Researcher: The target is a WYL domain-containing protein from Tessaracoccus, possibly just one domain of it: MDREIYEVQERIFALLMIRLDRLIQRRIPVRNVSPGPVQRTARLQFADGATLLVRSQRSGSSAAVMHAILEGRSVLLEAWQWQDDGLVLTLAVPIRRRMMRHCLILLGADQPD

The starting binder is a nanobody: QVQLVESGGGLVQAGGSLRLSCAASESLSSIELMGWFRQAPGPEREFVATIFISSGNTYYRNSVKGRFTISRDNAKNTVYLQMNNMKPEDTAVYYCAAVLRPRSPSDIYRWYWGQGTQVTVSS

Predicted structure:
């Protein structure tokens, strides 16, 4: 592997892990969800300005997130784990009287500081 | 820069346990995260587990979750990987890795690596 490309990939991975841990540890809520650049993708904008590009495995995930936000309820990133060929996020979404966990595949982070 | 020294590798029977240690040459307070990667014959290094030093949060590869536990001892500047219920597919060279906290705005995040320790699980 080209040393330059390898070093960039390592740095991106470290920055991503650091950002995800901060979102989880500080319980930073999602403030907005918008469509991603391609179908079945979305941008999650967090209260600190961080933006994660995700792919949903279920239809309606973006609508559920927006509904919770409009009700003044918190949508939180709860966990991440490495699974086979990707980074999987668990988002806790309040729906009615229940907390639903939505699994999302992380595609990237759009908002560095 | 930081030096990382792994120890505790060896041969273990399937279903057995092994504990790896990784001693850092710097205080853990200067480290953002530490973790373990492994490399079996063939493809690239595979993420196993990480611990964030400030938050204490831990994250795992799904195939080891529930069997492996990462932990730390700040007084000894050491991170551990407790590996239980081991399987032949866990056989690999295990590398300790760390990412230092940046000391200036021009610092970049990068991984520092140990030299690796062999873990072999026989069936």
């Amino acid at each position: 592997m080209d040393r330059e490309i390898y070093e960039v990939q390592e740095r991106i991975f470290a920055l991503l892990m650091i950002r995800l841990d901060r979102l989880i540890q500080r319980r930073i809520p999602v403030r907005n969800v918008s469509p991603g650049p391609v179908q079945r993708t979305a941008r999650l904008q967090f209260a600190d300005g961080a933006t994660l590009l995700v792919r949903s495995q279920r239809s309606g995930s973006s609508a559920a997130v927006m509904h919770a936000i409009l009700e003044g309820r918190s949508v939180l990133l709860e966990a991440w784990q490495w699974q086979d060929d990707g980074l999987v996020l668990t988002l806790a979404v309040p729906i009615r009287r229940r907390m639903m966990r939505h699994c999302l595949i992380l595609l990237g982070a759009d908002q560095p500081d | 820069q930081v030096q990382l020294v792994e120890s505790g590798g060896g041969l273990v029977q399937a279903g057995g346990s092994l504990r790896l240690s990784c001693a850092a040459s710097e205080s853990l307070s200067s480290i953002e995260l530490m973790g373990w990667f492994r490399q079996a014959p063939g493809p690239e290094r595979e993420f196993v587990a990480t611990i964030f030093i400030s938050s204490g949060n831990t994250y795992y590869r799904n195939s080891v979750k529930g069997r492996f536990t990462i932990s730390r001892d700040n007084a000894k500047n050491t991170v551990y990987l407790q590996m239980n219920n081991m399987k032949p597919e866990d056989t690999a060279v295990y590398y300790c890795a760390a990412v230092l906290r940046p000391r200036s705005p021009s610092d970049i995040y990068r991984w520092y690596w140990g030299q690796g320790t062999q873990v072999t699980v026989s069936s």

Where does it sit?

Modeller: Against a helical stretch of the target that includes Glu10, Met17, Ile18 and Asp21, and a strand carrying Trp80 and Trp82. The nanobody uses its CDR loops and framework, numbered sequentially here. All structures and outcomes are computed, not measured. Each trial is compared with the reference, the best design so far.

Researcher: Does Tyr109Leu/Trp111Asn improve binding?

Modeller: No, a large regression is predicted, with no reliable pose. In CDR3, Tyr109 rests on target Leu15 and Ile18, while Trp111 lies against target Glu10 and Met17 and hydrogen-bonds to Glu10's backbone. Losing both rings probably strips away too much nonpolar surface.

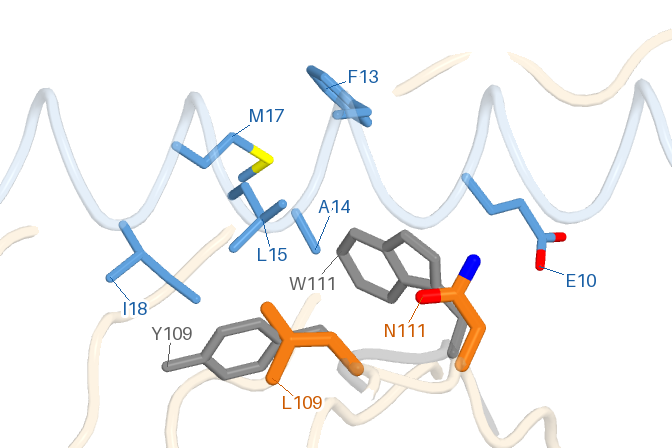
Tyr109Leu/Trp111Asn on the earlier pose near target Glu10, Leu15, Met17 and Ile18, with old side chains gray, new ones orange and target residues blue. Only one of the repeated predictions is pictured each time, with dashes for its possible hydrogen bonds; some don't hold up in repeat predictions, and the text doesn't count them.

Researcher: Should I expect a boost from Glu32Asp/Asn57Asp/Tyr59Asn?

Modeller: No, expect a steep decline and an uncertain placement. Glu32 in CDR1 touches target Ile18, and Asn57 and Tyr59 in CDR2 both hydrogen-bond to target Asp21. Asp57 would face that carboxylate with a like charge, although any of the substitutions could be responsible.

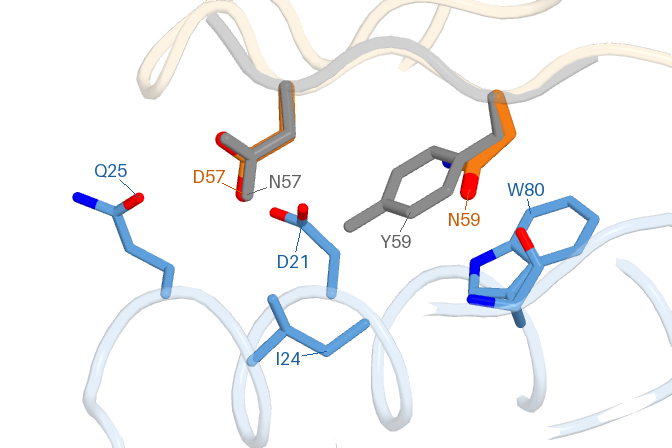
Asn57Asp and Tyr59Asn on the earlier pose, with target Asp21, Ile24, Gln25 and Trp80.

Researcher: If the reference acquires Leu33Tyr/Tyr59Ala, which way does binding move?

Modeller: Sharply downward, most likely, and the complex is unresolved. Leu33 in CDR1 only grazes target Ile18, so tyrosine might crowd that spot. Alanine can replace neither Tyr59's hydrogen bond nor its packing against target Ile24 and Trp80.

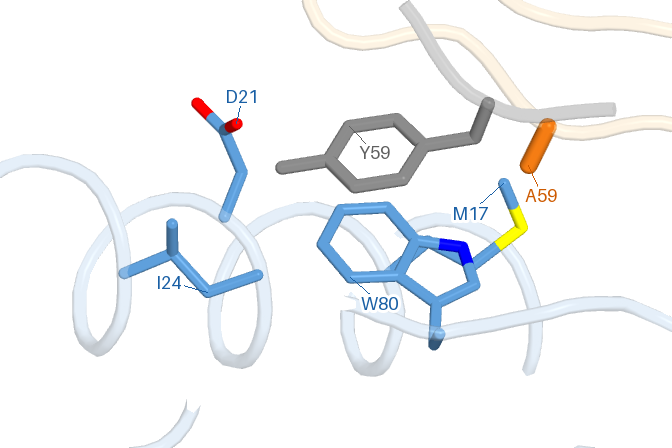
Tyr59Ala with target Met17, Asp21, Ile24 and Trp80.

Researcher: Does Ser55Asn/Asn57Ile/Trp111Gln compromise binding?

Modeller: Yes, severely in the prediction, which finds no convincing pose. Ser55 in CDR2 also hydrogen-bonds to target Asp21, and touches target Gln25. This variant lengthens that donor, removes the one at 57 and gives up Trp111's ring, so the causes cannot be separated.

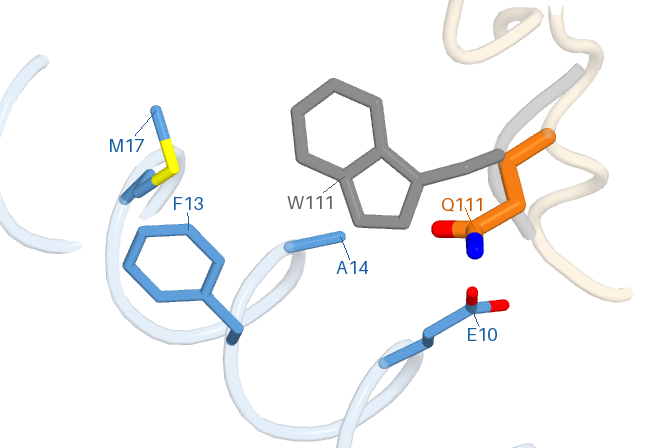
Trp111Gln on the earlier pose, with target Glu10, Phe13, Ala14 and Met17.

Researcher: Which binds more tightly, the Tyr59Gln variant or the reference?

Modeller: The reference, by a wide predicted margin. This substitution alone is enough to unsettle the pose. Glutamine can donate hydrogen bonds, so I infer that polarity is insufficient: tyrosine holds its hydroxyl at target Asp21 while its ring covers target Ile24 and Trp80.

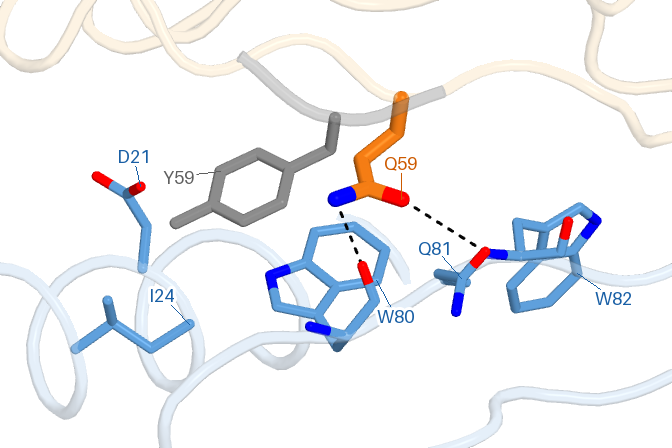
Tyr59Gln with target Asp21, Ile24, Trp80 and Trp82.

Researcher: Is Glu32Asp/Asn57Asp/Tyr59Ser an improvement?

Modeller: No, it is a large predicted regression, without a dependable complex. Serine keeps a hydroxyl at 59 but has far less reach than tyrosine, and Asp57 again risks repelling target Asp21.

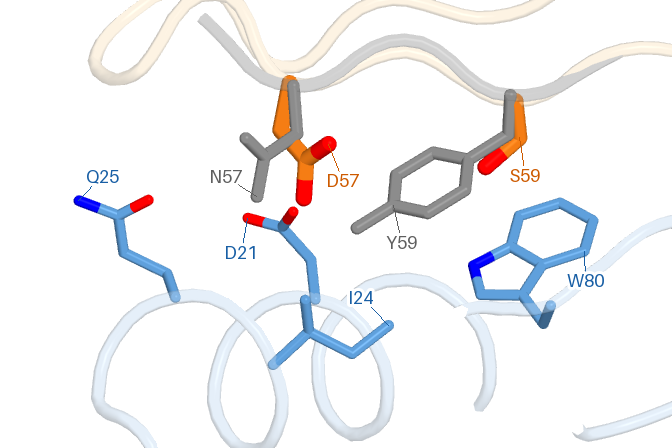
Asn57Asp and Tyr59Ser on the earlier pose, with target Asp21, Ile24, Gln25 and Trp80.

Researcher: Should Phe52Leu/Ile53Leu/Tyr109Arg boost binding?

Modeller: No, expect a decline. In CDR2, Leu52 keeps phenylalanine's contacts with target Ile18 and Asp21 but loses Met17, and neither residue at 53 steadily engages the target. Arg109 keeps target Leu15 but loses Ile18.

Elsewhere, binder Trp113 gains packing and a hydrogen bond with target Glu10. However, binder Thr50 leaves target Trp80, Tyr59 leaves target Ile24, and Tyr60 loses its backbone hydrogen bond with target Trp82. That loosening along the strand may outweigh the gain.

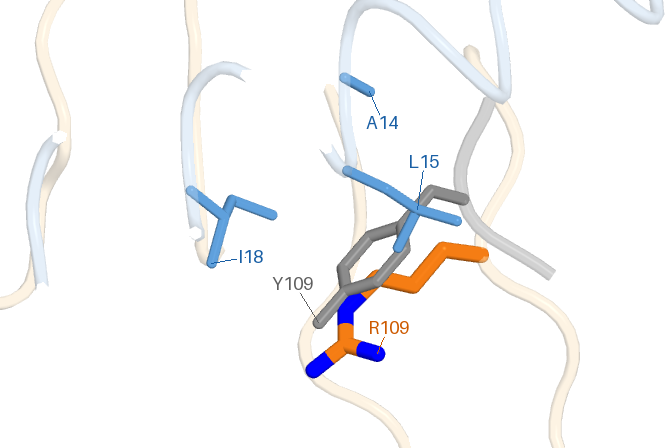
Tyr109Arg with target Ala14, Leu15 and Ile18.

Researcher: Where would Pro102Leu/Ile108Leu take binding?

Modeller: Upward, most likely, and this becomes the reference. Both positions are in CDR3. Residue 102 has no lasting target contact before or after, and Leu108 leans on target Arg11 just as isoleucine does. The contacts don't explain the gain, though a change in loop shape might.

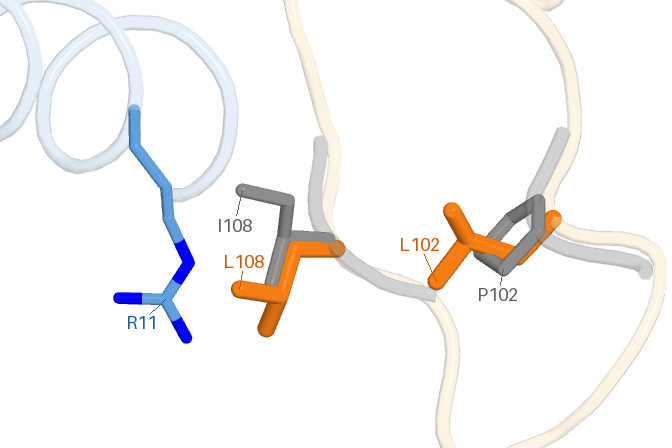
Pro102Leu/Ile108Leu with target Arg11.

Researcher: Does Glu32His/Ser55Tyr/Tyr109Met compromise binding?

Modeller: Yes, heavily, according to the prediction, and no trustworthy pose emerges. Residues 32 and 109 both border target Ile18 in the reference. A bulky tyrosine may also fit poorly where little Ser55 meets target Asp21 and Gln25.

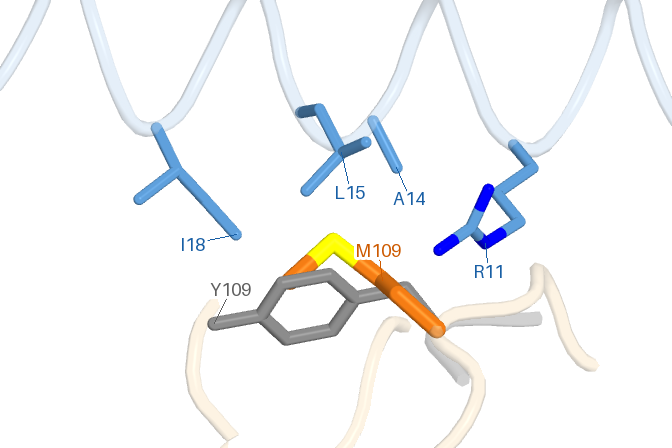
Tyr109Met with target Arg11, Ala14, Leu15 and Ile18.

Researcher: Compare Phe52Met with the reference. Which binds more tightly?

Modeller: The variant is predicted to, and it becomes the reference. Met52 retains target Ile18 and Asp21 but drops the contact with Met17, so added contact is not the explanation. A flexible chain may settle against the helix more easily than a rigid ring. Leu52 has the same partners, but its accompanying substitutions obscure the comparison.

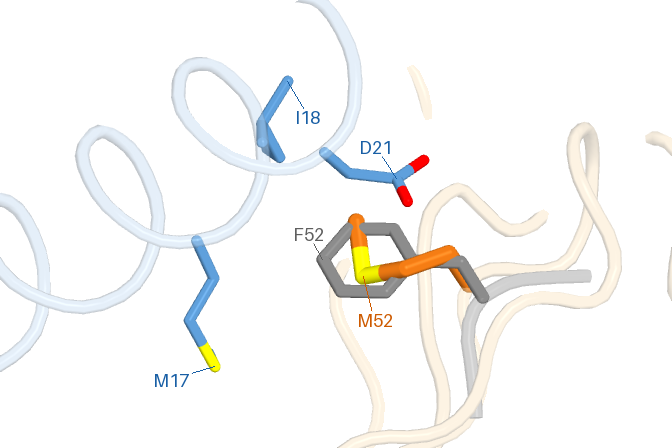
Phe52Met with target Met17, Ile18 and Asp21.

Researcher: Does Ser30Asn improve binding?

Modeller: No, predicted binding is about the same, so the reference stays. Neither side chain at this CDR1 position makes steady contact with the target.

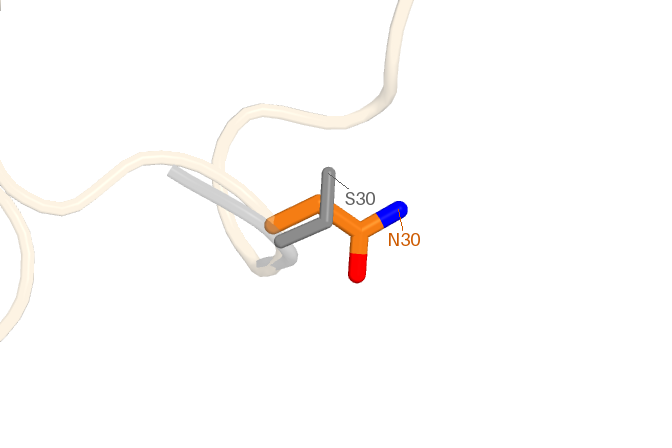
Ser30Asn, with no target residue close enough to draw.

Researcher: Should I expect a boost from Met52Tyr/Tyr109Arg?

Modeller: No, expect a large decline, with no settled pose. Tyrosine restores a ring, now with a hydroxyl, where Met52 meets target Ile18 and Asp21. Arginine brings charge to the nonpolar patch at target Leu15 and Ile18. Either could be unfavorable.

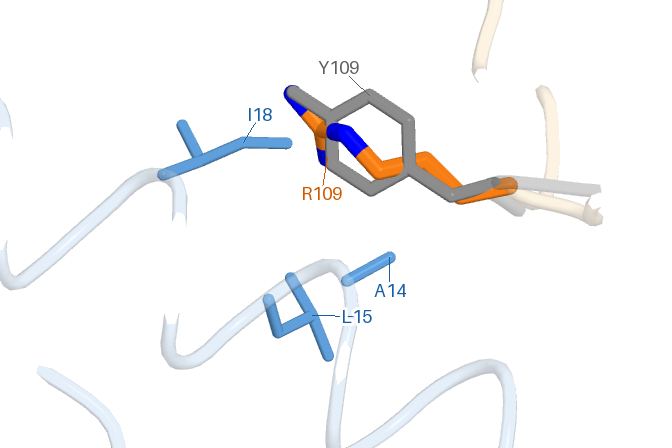
Tyr109Arg on the earlier pose, with target Ala14, Leu15 and Ile18.

Researcher: Suppose the reference acquires Tyr59Met/Leu108Ile. Which way does binding go?

Modeller: Far downward, most likely, leaving the placement doubtful. Isoleucine at 108 is already accommodated against target Arg11 in the starting design, so I suspect Met59. It is nonpolar enough for target Ile24 and Trp80 but offers Asp21 no donor.

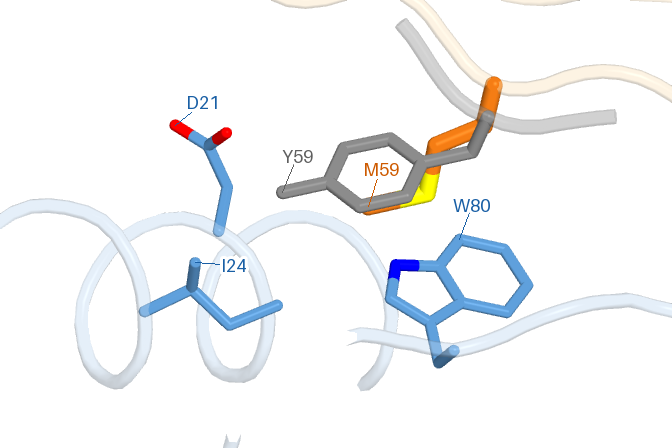
Tyr59Met with target Asp21, Ile24 and Trp80.

Researcher: Does Asn57Ser/Tyr59Phe/Leu108Met compromise binding?

Modeller: Yes, greatly, and the predicted complex is unreliable. Reference Asn57 now hydrogen-bonds to target Gln25 as well as Asp21, which serine may be too short to do. Phe59 keeps the ring but lacks the hydroxyl, and Met108 alters the side chain beside target Arg11. The hydroxyl's own contribution is therefore not isolated.

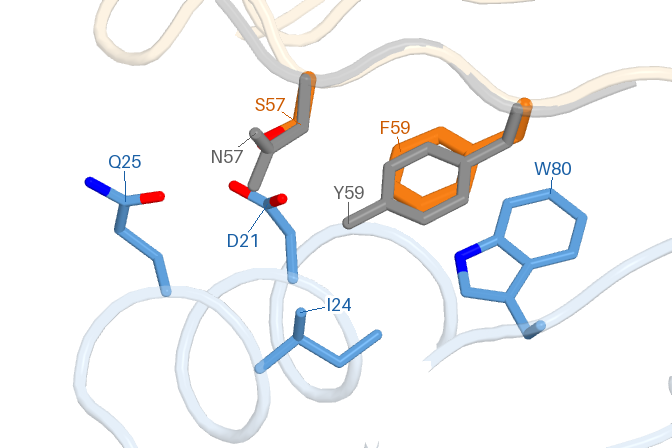
Asn57Ser and Tyr59Phe on the earlier pose, with target Asp21, Ile24, Gln25 and Trp80.

Researcher: Which is tighter, Asn57His/Trp111Lys or the reference?

Modeller: The reference is predicted to be much tighter, and the variant has no credible pose. Histidine may miss Asn57's hydrogen-bond geometry. Lysine might seem suited to target Glu10, but Trp111 bonds to that residue's backbone and covers target Ala14 and Met17, which a slender charged chain would probably do poorly.

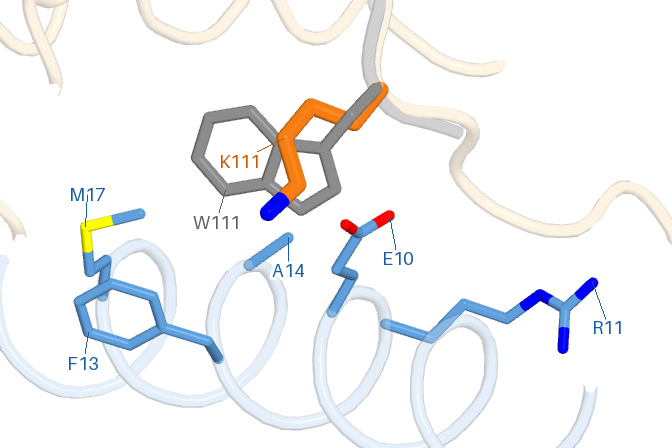
Trp111Lys on the earlier pose, with target Glu10, Phe13, Ala14 and Met17.

Researcher: Does Ser30Asn/Leu33Ala/Tyr109Val represent an improvement?

Modeller: Yes, a predicted improvement, and all three substitutions enter the reference. Asn30 still has no steady target contact. Leu33 presses on target Met17, whereas Ala33 only brushes it, and binder Met52 now reaches it. Val109 keeps target Leu15, gives up Ile18 and gains a backbone hydrogen bond to target Arg11.

Binder Pro43 also meets target Tyr6. Against that, binder Val99 and Leu108 lose target Ala14 and Arg11 respectively, and binder Arg45 approaches the like-charged target Arg3. Smaller side chains may let the nanobody reseat. Since Ser30Asn alone is neutral, the other two are likelier contributors, but neither is isolated.

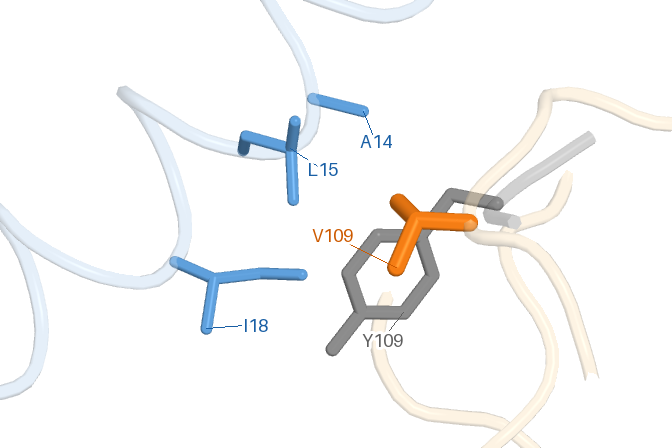
Tyr109Val with target Ala14, Leu15 and Ile18.

Researcher: Should Glu32Tyr/Ser55Asn/Trp111Tyr boost binding?

Modeller: No, expect a marked drop and an ill-defined complex. Trp111 now spans target Glu10, Phe13, Ala14 and Met17, and tyrosine may not match its breadth or hydrogen bond. The added bulk at 32, by target Ile18, and at 55, by target Asp21, could also interfere.

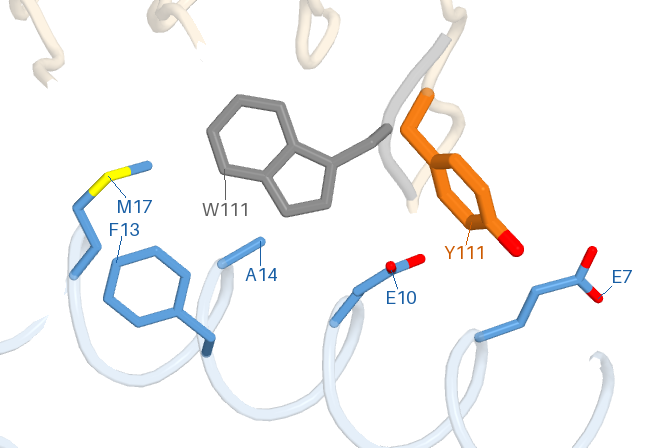
Trp111Tyr on the earlier pose, with target Glu10, Phe13, Ala14 and Met17.

Researcher: Which design is best overall?

Modeller: The one carrying Ser30Asn/Leu33Ala/Phe52Met/Pro102Leu/Ile108Leu/Tyr109Val, which has a confidently modelled interface and far better predicted binding than the start: QVQLVESGGGLVQAGGSLRLSCAASESLSNIEAMGWFRQAPGPEREFVATIMISSGNTYYRNSVKGRFTISRDNAKNTVYLQMNNMKPEDTAVYYCAAVLRLRSPSDLVRWYWGQGTQVTVSS

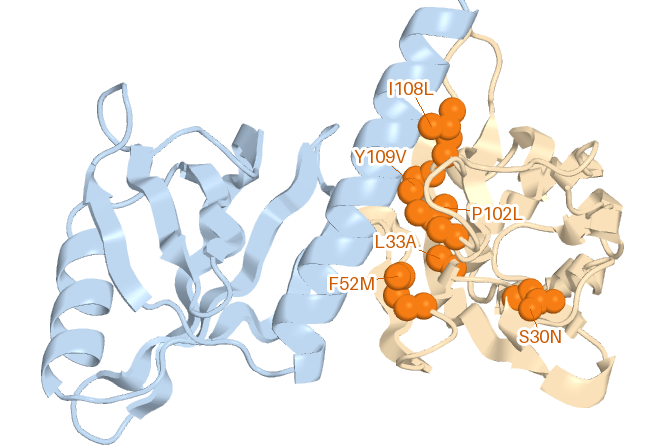
The final complex, with the target pale blue, the binder pale orange and side chains that differ from the start as orange spheres.

Researcher: What does this target want from a binder?

Modeller: The predictions favor hydrogen-bond donors around target Asp21, supplied by binder Ser55, Asn57 and Tyr59, whose ring also covers target Ile24 and Trp80. They favor a broad tryptophan at 111, bonded to the target's Glu10 backbone. Every variant replacing one of these four does much worse, though only Tyr59Gln shows this singly.

They also favor flexible methionine at 52 against target Met17 and Ile18 and, as part of combinations, small nonpolar residues at 33 and 109 and leucines at 102 and 108. The framework completes the modelled interface: Phe37 and Phe47 lie on target Phe13, Phe47 also meets Trp80 and Trp82, and the backbones of Tyr60 and Asn62 pair with target Trp82.

With the caution that combined substitutions demand, the predictions argue against negative charge facing target Asp21, extra bulk at 55, and positive charge at 109 or 111.